An arginine projected from a helical face of the DALR anticodon-binding domain-containing protein of Oenococcus oeni, offering a binder both a positive charge and a long side chain to lie against. A nanobody directed at this face was edited stepwise, each candidate being built from the current lead and compared with it. All structures and effects on binding described here were computed, and none was measured.

Target sequence: TGVTFVDEEACPIVSRLSAYPEMIKRAWQLREPSIVAKYLLSLARDFNSYYAHTKILVNNEKMQSRLSLVQGVCSVLKSGLNLLGVSAPNQM

Starting nanobody: QVQLQESGGGLVQPGGSLRLSCAASGDIRSIFRVGWYRQSPGKQRELVATINILDMAYHVYSVKGRFTISRENAKNAWYLQMNSLKPEDTGVYYCHAELFDGEESWGQGTQVTVSS

Predicted complex (target, then binder):
């Protein structure tokens, strides 16, 4: 949904996460699995920057939103890496 | 490939308003997020605002409440409405598109000058 996050620093990550399904659709339409890999790298970089500057476990009104963000990032990274493993041949 | 064309810059007095426009052409379905950056004299290019294909917008703190990004999907365009302009807002404004594969496309820039 179009839920507005109170944590302003998370907004760029939420923006990228929300586009994951369309990214997958585009990657398959173009037969370009590198699109998935590049997206995941960009997401990981965005998250690392956020993690370095944000106290996720600080007990305040934003903690549950931040934990949900982390769960979403982890879920997308796992899903995308699994797709890349399925798409890549296991040859030498 | 995506090509971007800005318009709407100019000279304005403090407290005035401008509306920047960016039109996209080419492989527009590859765009996932668009936005505006600016570069003031002697400074690095900095983000101003973004909006993604689900209309989730983000504005940096220094412009929040004064600038509003929007997009018009039917015209493959996005806009930056700039109100309550200050001399500190002076700079070259660039429209920007980020593609799903992580590639970026930039406009040529449009000058905004806020001076009495």
């Amino acid at each position: 949904t179009g839920v507005t996050f109170v944590d302003e620093e998370a907004c760029p990550i939420v923006s990228r996460l929300s586009a994951y399904p369309e990214m997958i659709k585009r990657a398959w339409q173009l037969r370009e699995p590198s699109i998935v890999a590049k997206y995941l790298l960009s997401l990981a970089r965005d998250f690392n920057s956020y993690y370095a500057h944000t106290k996720i476990l600080v007990n305040n009104e934003k903690m549950q939103s931040r934990l949900s963000l982390v769960q979403g990032v982890c879920s997308v990274l796992k899903s995308g890496l699994n797709l890349l493993g399925v798409s890549a041949p296991n040859q030498m | 490939q995506v090509q971007l064309q800005e318009s709407g810059g100019g000279l304005v007095q403090p407290g005035g308003s401008l509306r920047l426009s960016c039109a996209a052409s080419g492989d527009i379905r590859s765009i996932f997020r668009v936005g505006w950056y600016r570069q003031s004299p002697g400074k690095q290019r900095e983000l101003v605002a973004t909006i993604n294909i689900l209309d989730m917008a983000y504005h940096v703190y220094s412009v929040k409440g004064r600038f509003t990004i929007s997009r018009e999907n039917a015209k493959n365009a996005w806009y930056l409405q700039m109100n309550s302009l200050k001399p500190e807002d002076t700079g070259v404004y660039y429209c920007h598109a980020e593609l799903f594969d992580g590639e970026e496309s930039w406009g040529q820039g449009t000058q905004v000058t806020v001076s009495s």

Residues were numbered sequentially along each chain, without an antibody scheme. In the starting model, all three of the binder's CDR loops met the target, and Glu98 of CDR3 formed a salt bridge with that arginine, Arg16.

The first candidate carried F32L in CDR1, where the phenylalanine had rested against target Ser15, Arg16 and Ala19. The edit was predicted to destabilize the complex severely. No reliable binding mode emerged, perhaps because leucine could not cover this patch as a flat ring did.

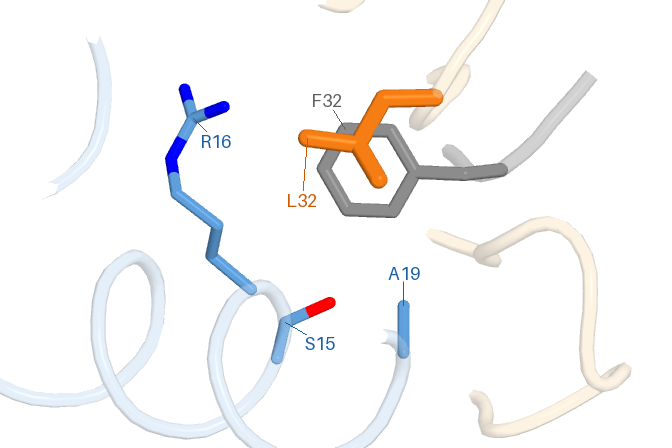
F32L is shown beside target Ser15, Arg16 and Ala19, with the old side chain gray, the new one orange and target residues blue. In every panel, a dashed line is a polar contact in that particular model; the text goes by what most predictions agree on, which may be fewer bonds.

R33E reversed the charge of a CDR1 arginine that lay near target Arg16 and hydrogen-bonded to target Ser15 and the Pro12 backbone. This candidate underperformed in silico and could not be placed with confidence. Glutamate cannot donate a hydrogen bond to a backbone carbonyl, a loss that probably outweighed any relief of charge repulsion.

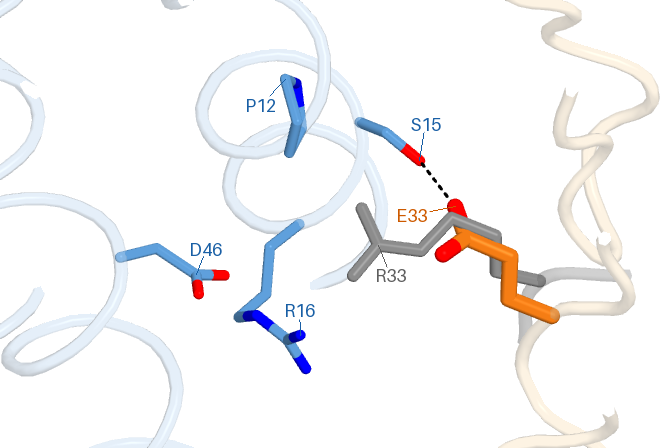
R33E appears with target Pro12, Ser15, Arg16 and Asp46.

R29K and F100L were introduced together. Arg29 of CDR1 had made a backbone hydrogen bond with target Arg26, while Phe100 of CDR3 lay against target Glu22 and Met23. The pair was predicted to diminish binding. The resulting orientation was uncertain, and neither edit could be blamed individually.

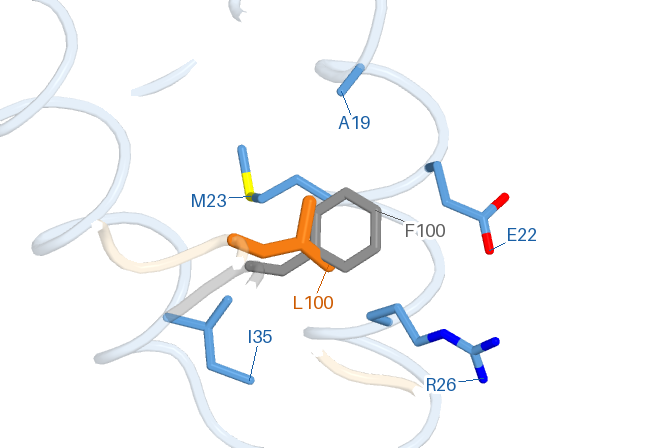
F100L is drawn among target Ala19, Glu22, Met23, Arg26 and Ile35.

G102T added a side chain at a CDR3 position that had no persistent contact with the target. Predicted to boost binding, this candidate became the current lead. The threonine settled against target Lys38, suggesting that it extended the interface, and it may also have stiffened the loop.

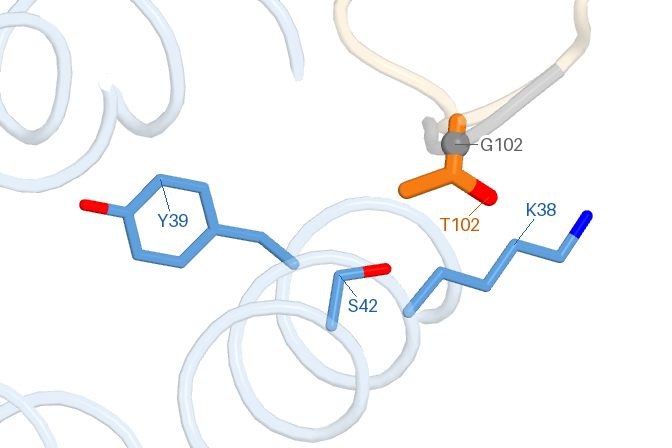
G102T is shown with target Lys38, Tyr39 and Ser42.

In CDR2, M56H replaced a methionine that leaned on target Val14. The edit was predicted to be damaging. Although the histidine hydrogen-bonded to target Ser18, and binder Arg29 regained its backbone bond with target Arg26, these polar contacts apparently did not compensate for the lost hydrophobic packing.

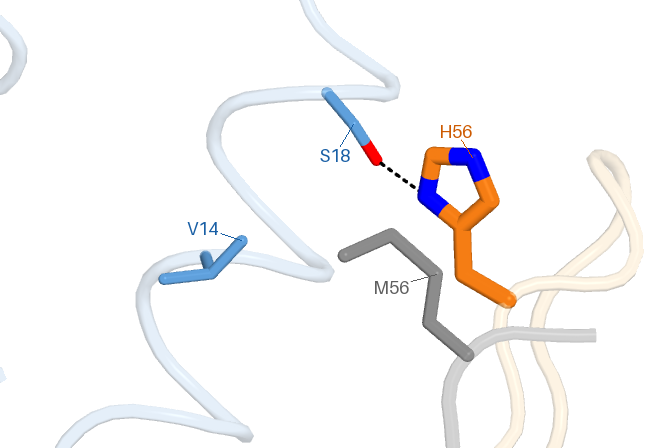
M56H appears beside target Val14 and Ser18.

F100Y added a hydroxyl to the CDR3 ring, which by then contacted target Glu22, Met23 and Arg26. The candidate outperformed the current lead in silico and replaced it. The tyrosine lay against target Ala19 and Glu22. Elsewhere, binder Arg33 gained a salt bridge to target Asp46, and binder Met56 and Tyr58 reached target Cys11 and Glu9, respectively. Binder Phe32 lost its packing against target Ser15, and binder Asn52 lost hydrogen bonds to target Ser18 and the Ser15 backbone. The benefit may therefore have come from a resettling of the whole interface.

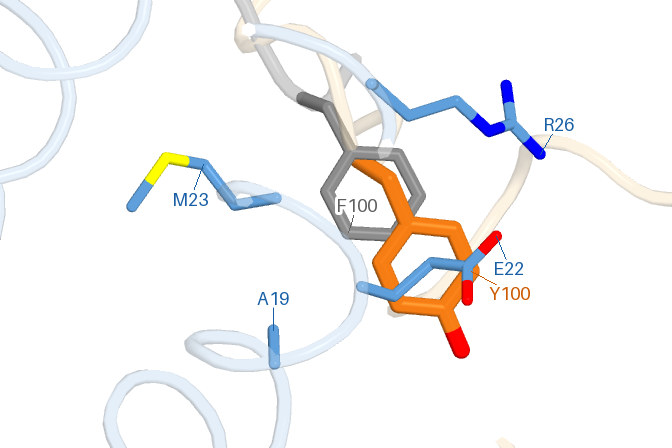
F100Y is drawn with target Ala19, Glu22, Met23 and Arg26.

The next candidate combined N52S and A57P in CDR2. The asparagine had packed against and hydrogen-bonded to target Ser15, whereas the alanine only grazed target Glu8 and Cys11. Together the edits were predicted to stabilize the complex, and both were kept. The serine merely brushed Ser15 and the proline remained as peripheral as the alanine, so contacts did not explain the gain. Reduced crowding or a more rigid loop was plausible, but the two contributions were not separated.

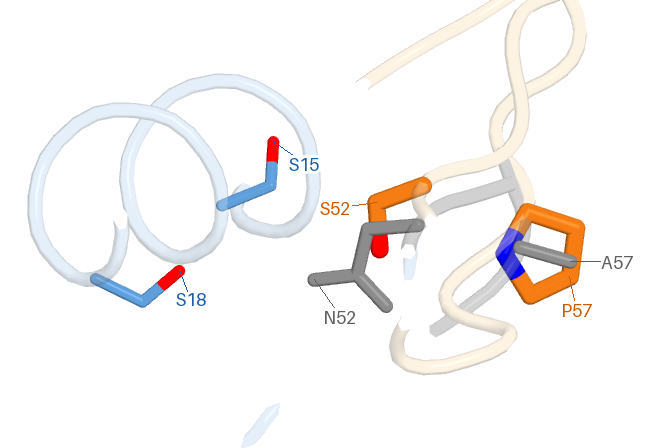
N52S and A57P are shown with target Ser15 and Ser18.

S30I placed a branched hydrocarbon in CDR1, where serine had hydrogen-bonded to target Arg26. Predicted binding diminished sharply, despite a new salt bridge between binder Glu103 and target Lys38. The isoleucine scarcely met Arg26, leaving either the lost bond or the added bulk as a possible cause.

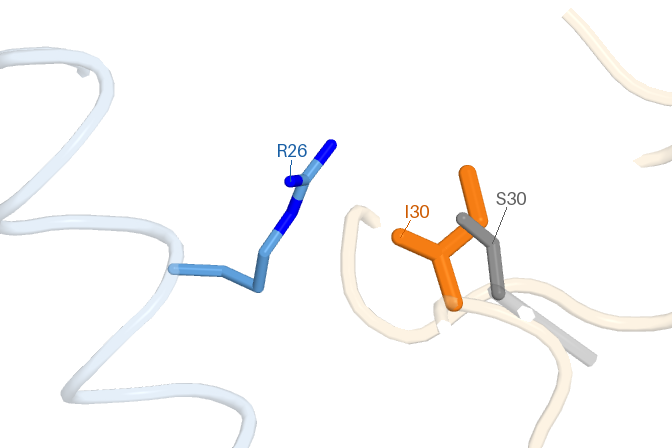
S30I appears next to target Arg26.

D101R exchanged a CDR3 aspartate, in light contact with target Arg26 and Ile35, for arginine. It was predicted to be highly damaging, and no dependable pose was obtained. A longer, positive side chain was probably unwelcome so near the target's Arg26.

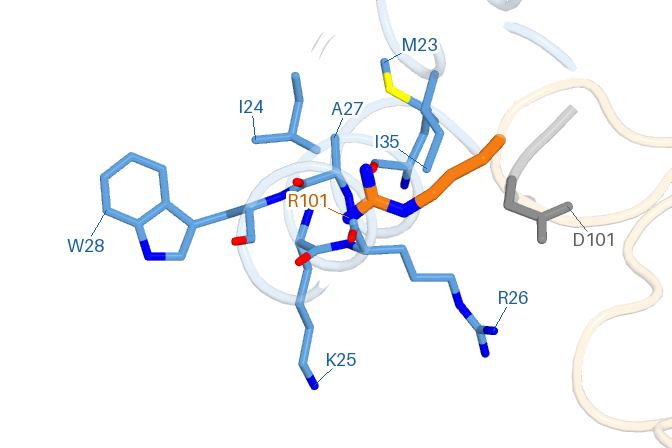
D101R is laid onto the earlier design's pose, beside target Met23 through Trp28 and Ile35.

Y58F removed the hydroxyl from a CDR2 ring that lay across target Glu8, Glu9 and Pro12. The edit was predicted to be tolerated but offered no clear advantage, so tyrosine stayed. Phenylalanine kept the same partners, implying that the ring did most of the work.

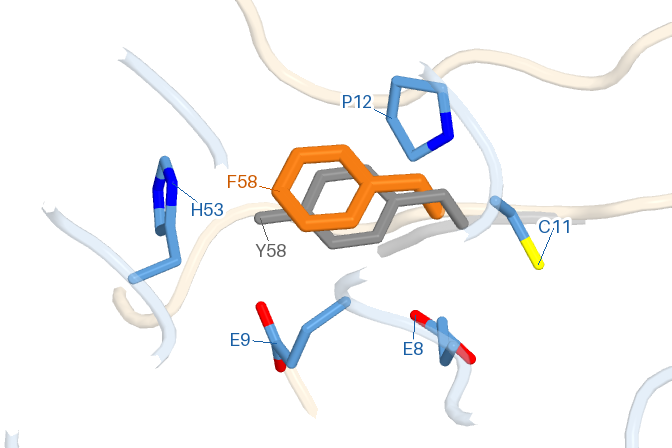
Y58F is drawn with target Glu8, Glu9, Cys11, Pro12 and His53.

S30A removed the CDR1 hydroxyl that bonded to target Arg26. In silico the candidate drew level with the current lead, which was retained. Alanine hardly touched Arg26, so the hydrogen bond appeared dispensable, and bulk became the likelier explanation for the isoleucine result.

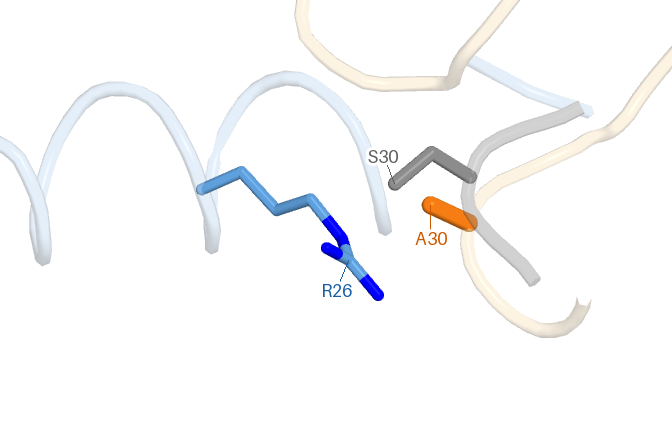
S30A is shown beside target Arg26.

S52Y introduced a large ring where the CDR2 serine skimmed target Ser15. This candidate underperformed badly in silico. The tyrosine reached target Cys11 and Pro12, binder Phe32 regained target Ser15, and binder Ile53 engaged target Val14 and Ser15. However, binder Met56 lost target Val14, and binder Tyr58 lost target Glu8 and Glu9. The ring seemed to have displaced more valuable packing than it created.

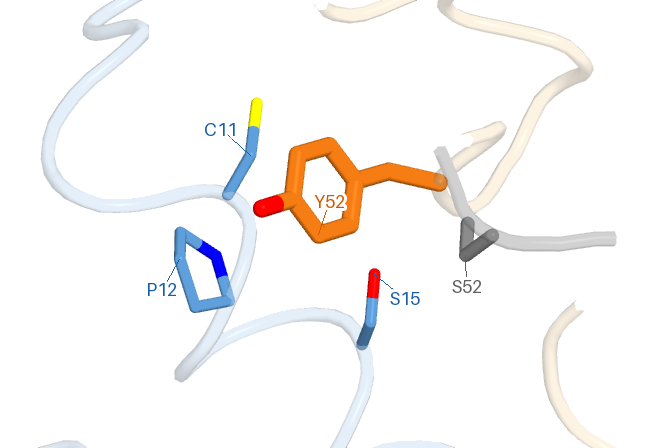
S52Y appears with target Cys11, Pro12 and Ser15.

S30T and F32L jointly altered CDR1, at the serine bonded to target Arg26 and the ring resting on target Arg16 and Ala19. The combination was predicted to destabilize the complex greatly and gave no trustworthy arrangement. Given its earlier effect, F32L could have sufficed, and the threonine's contribution remained unknown.

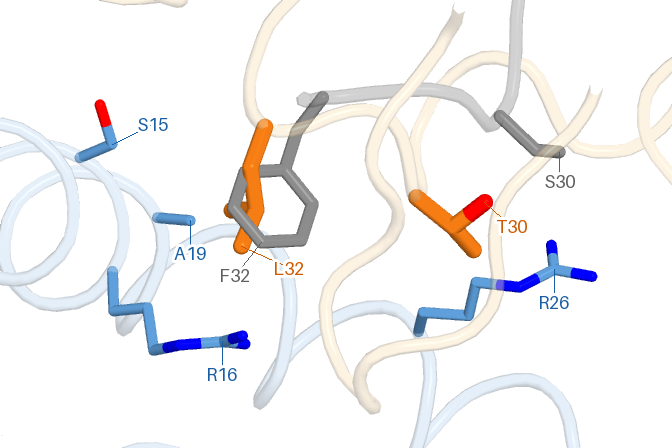
F32L and S30T are drawn with target Ser15, Arg16, Ala19 and Arg26.

F32W enlarged that same CDR1 ring over target Arg16 and Ala19. The edit was predicted to be advantageous and was carried forward. Tryptophan preserved both contacts and added target Ser15. Together with the leucine results, this suggested that the patch favored a broad aromatic face.

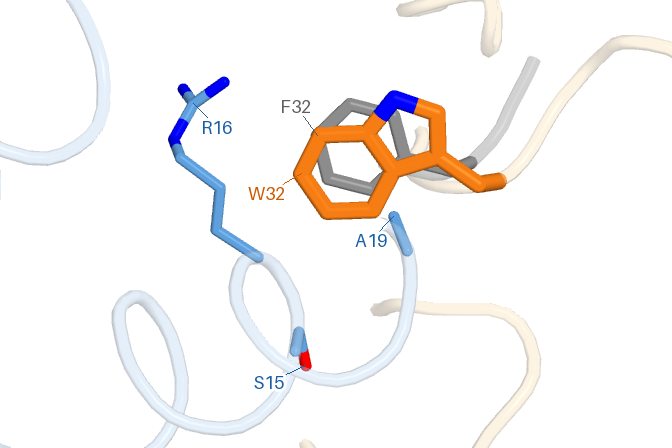
F32W is shown against target Ser15, Arg16 and Ala19.

L54K put a charge on CDR2 in place of a leucine that only brushed target Ser18. It was predicted to diminish binding. The lysine found no lasting partner, and although binder Met56 and Tyr100 gained contacts with target Ser15 and Arg26, respectively, binder Ser52 lost the hydrogen bond it had by then formed with Ser15. The cost may thus have been indirect.

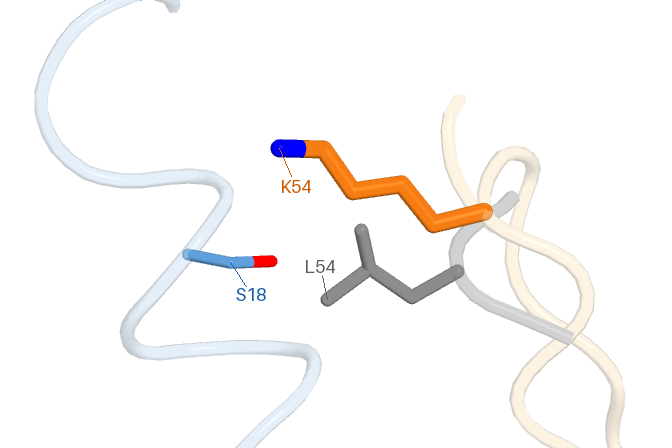
L54K appears near target Ser18.

Y100F restored the original CDR3 residue where tyrosine lay against target Ala19 and Glu22. The reversion underperformed by a wide margin in silico, and its placement on the target was unresolved. This supported a role for the hydroxyl, although no specific hydrogen bond accounted for it.

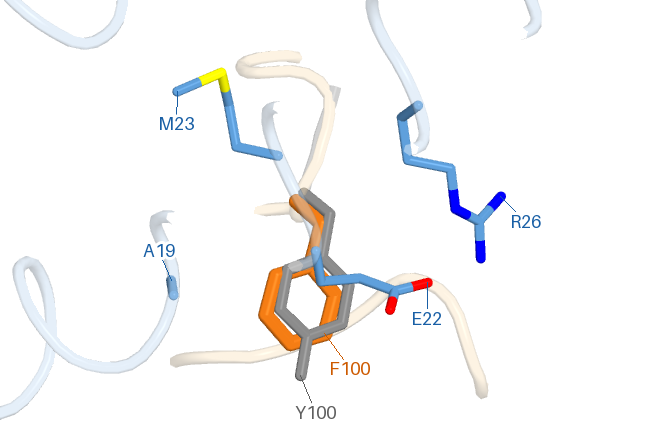
Y100F is laid onto the earlier design's pose, with target Ala19, Glu22, Met23 and Arg26.

The best design overall therefore carried F32W, N52S, A57P, F100Y and G102T. It far outperformed the starting nanobody in silico, and its interface was predicted with confidence.

Final nanobody: QVQLQESGGGLVQPGGSLRLSCAASGDIRSIWRVGWYRQSPGKQRELVATISILDMPYHVYSVKGRFTISRENAKNAWYLQMNSLKPEDTGVYYCHAELYDTEESWGQGTQVTVSS

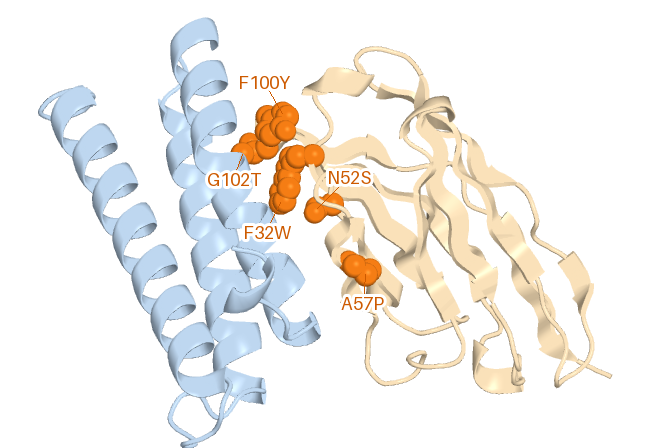
The whole final complex is shown with the target pale blue, the binder pale orange and the side chains that differ from the start as orange spheres.

Taken together, the predictions favored a binder that laid aromatic rings along the target's helical face: tryptophan at position 32 over Ser15, Arg16 and Ala19, tyrosine at 100 against Ala19 and Glu22, and tyrosine or phenylalanine at 58 across Glu8, Glu9 and Pro12. They also favored methionine at 56 against target Cys11 and Val14, threonine at 102 against target Ile35, Lys38 and Tyr39, and arginine at 33 bonded to the target's Pro12 backbone. Binder His59, Lys64 and Glu98 made polar contacts with target Glu8, Glu9 and Arg16, respectively, although none was tested by an edit.

Small side chains suited binder positions 30 and 52, the latter as serine accompanied by proline at 57. The predictions disfavored bulk at 30 or 52, leucine at 32, histidine at 56, loss of the hydroxyl at 100, a negative charge at 33, and a positive charge at 54 or 101.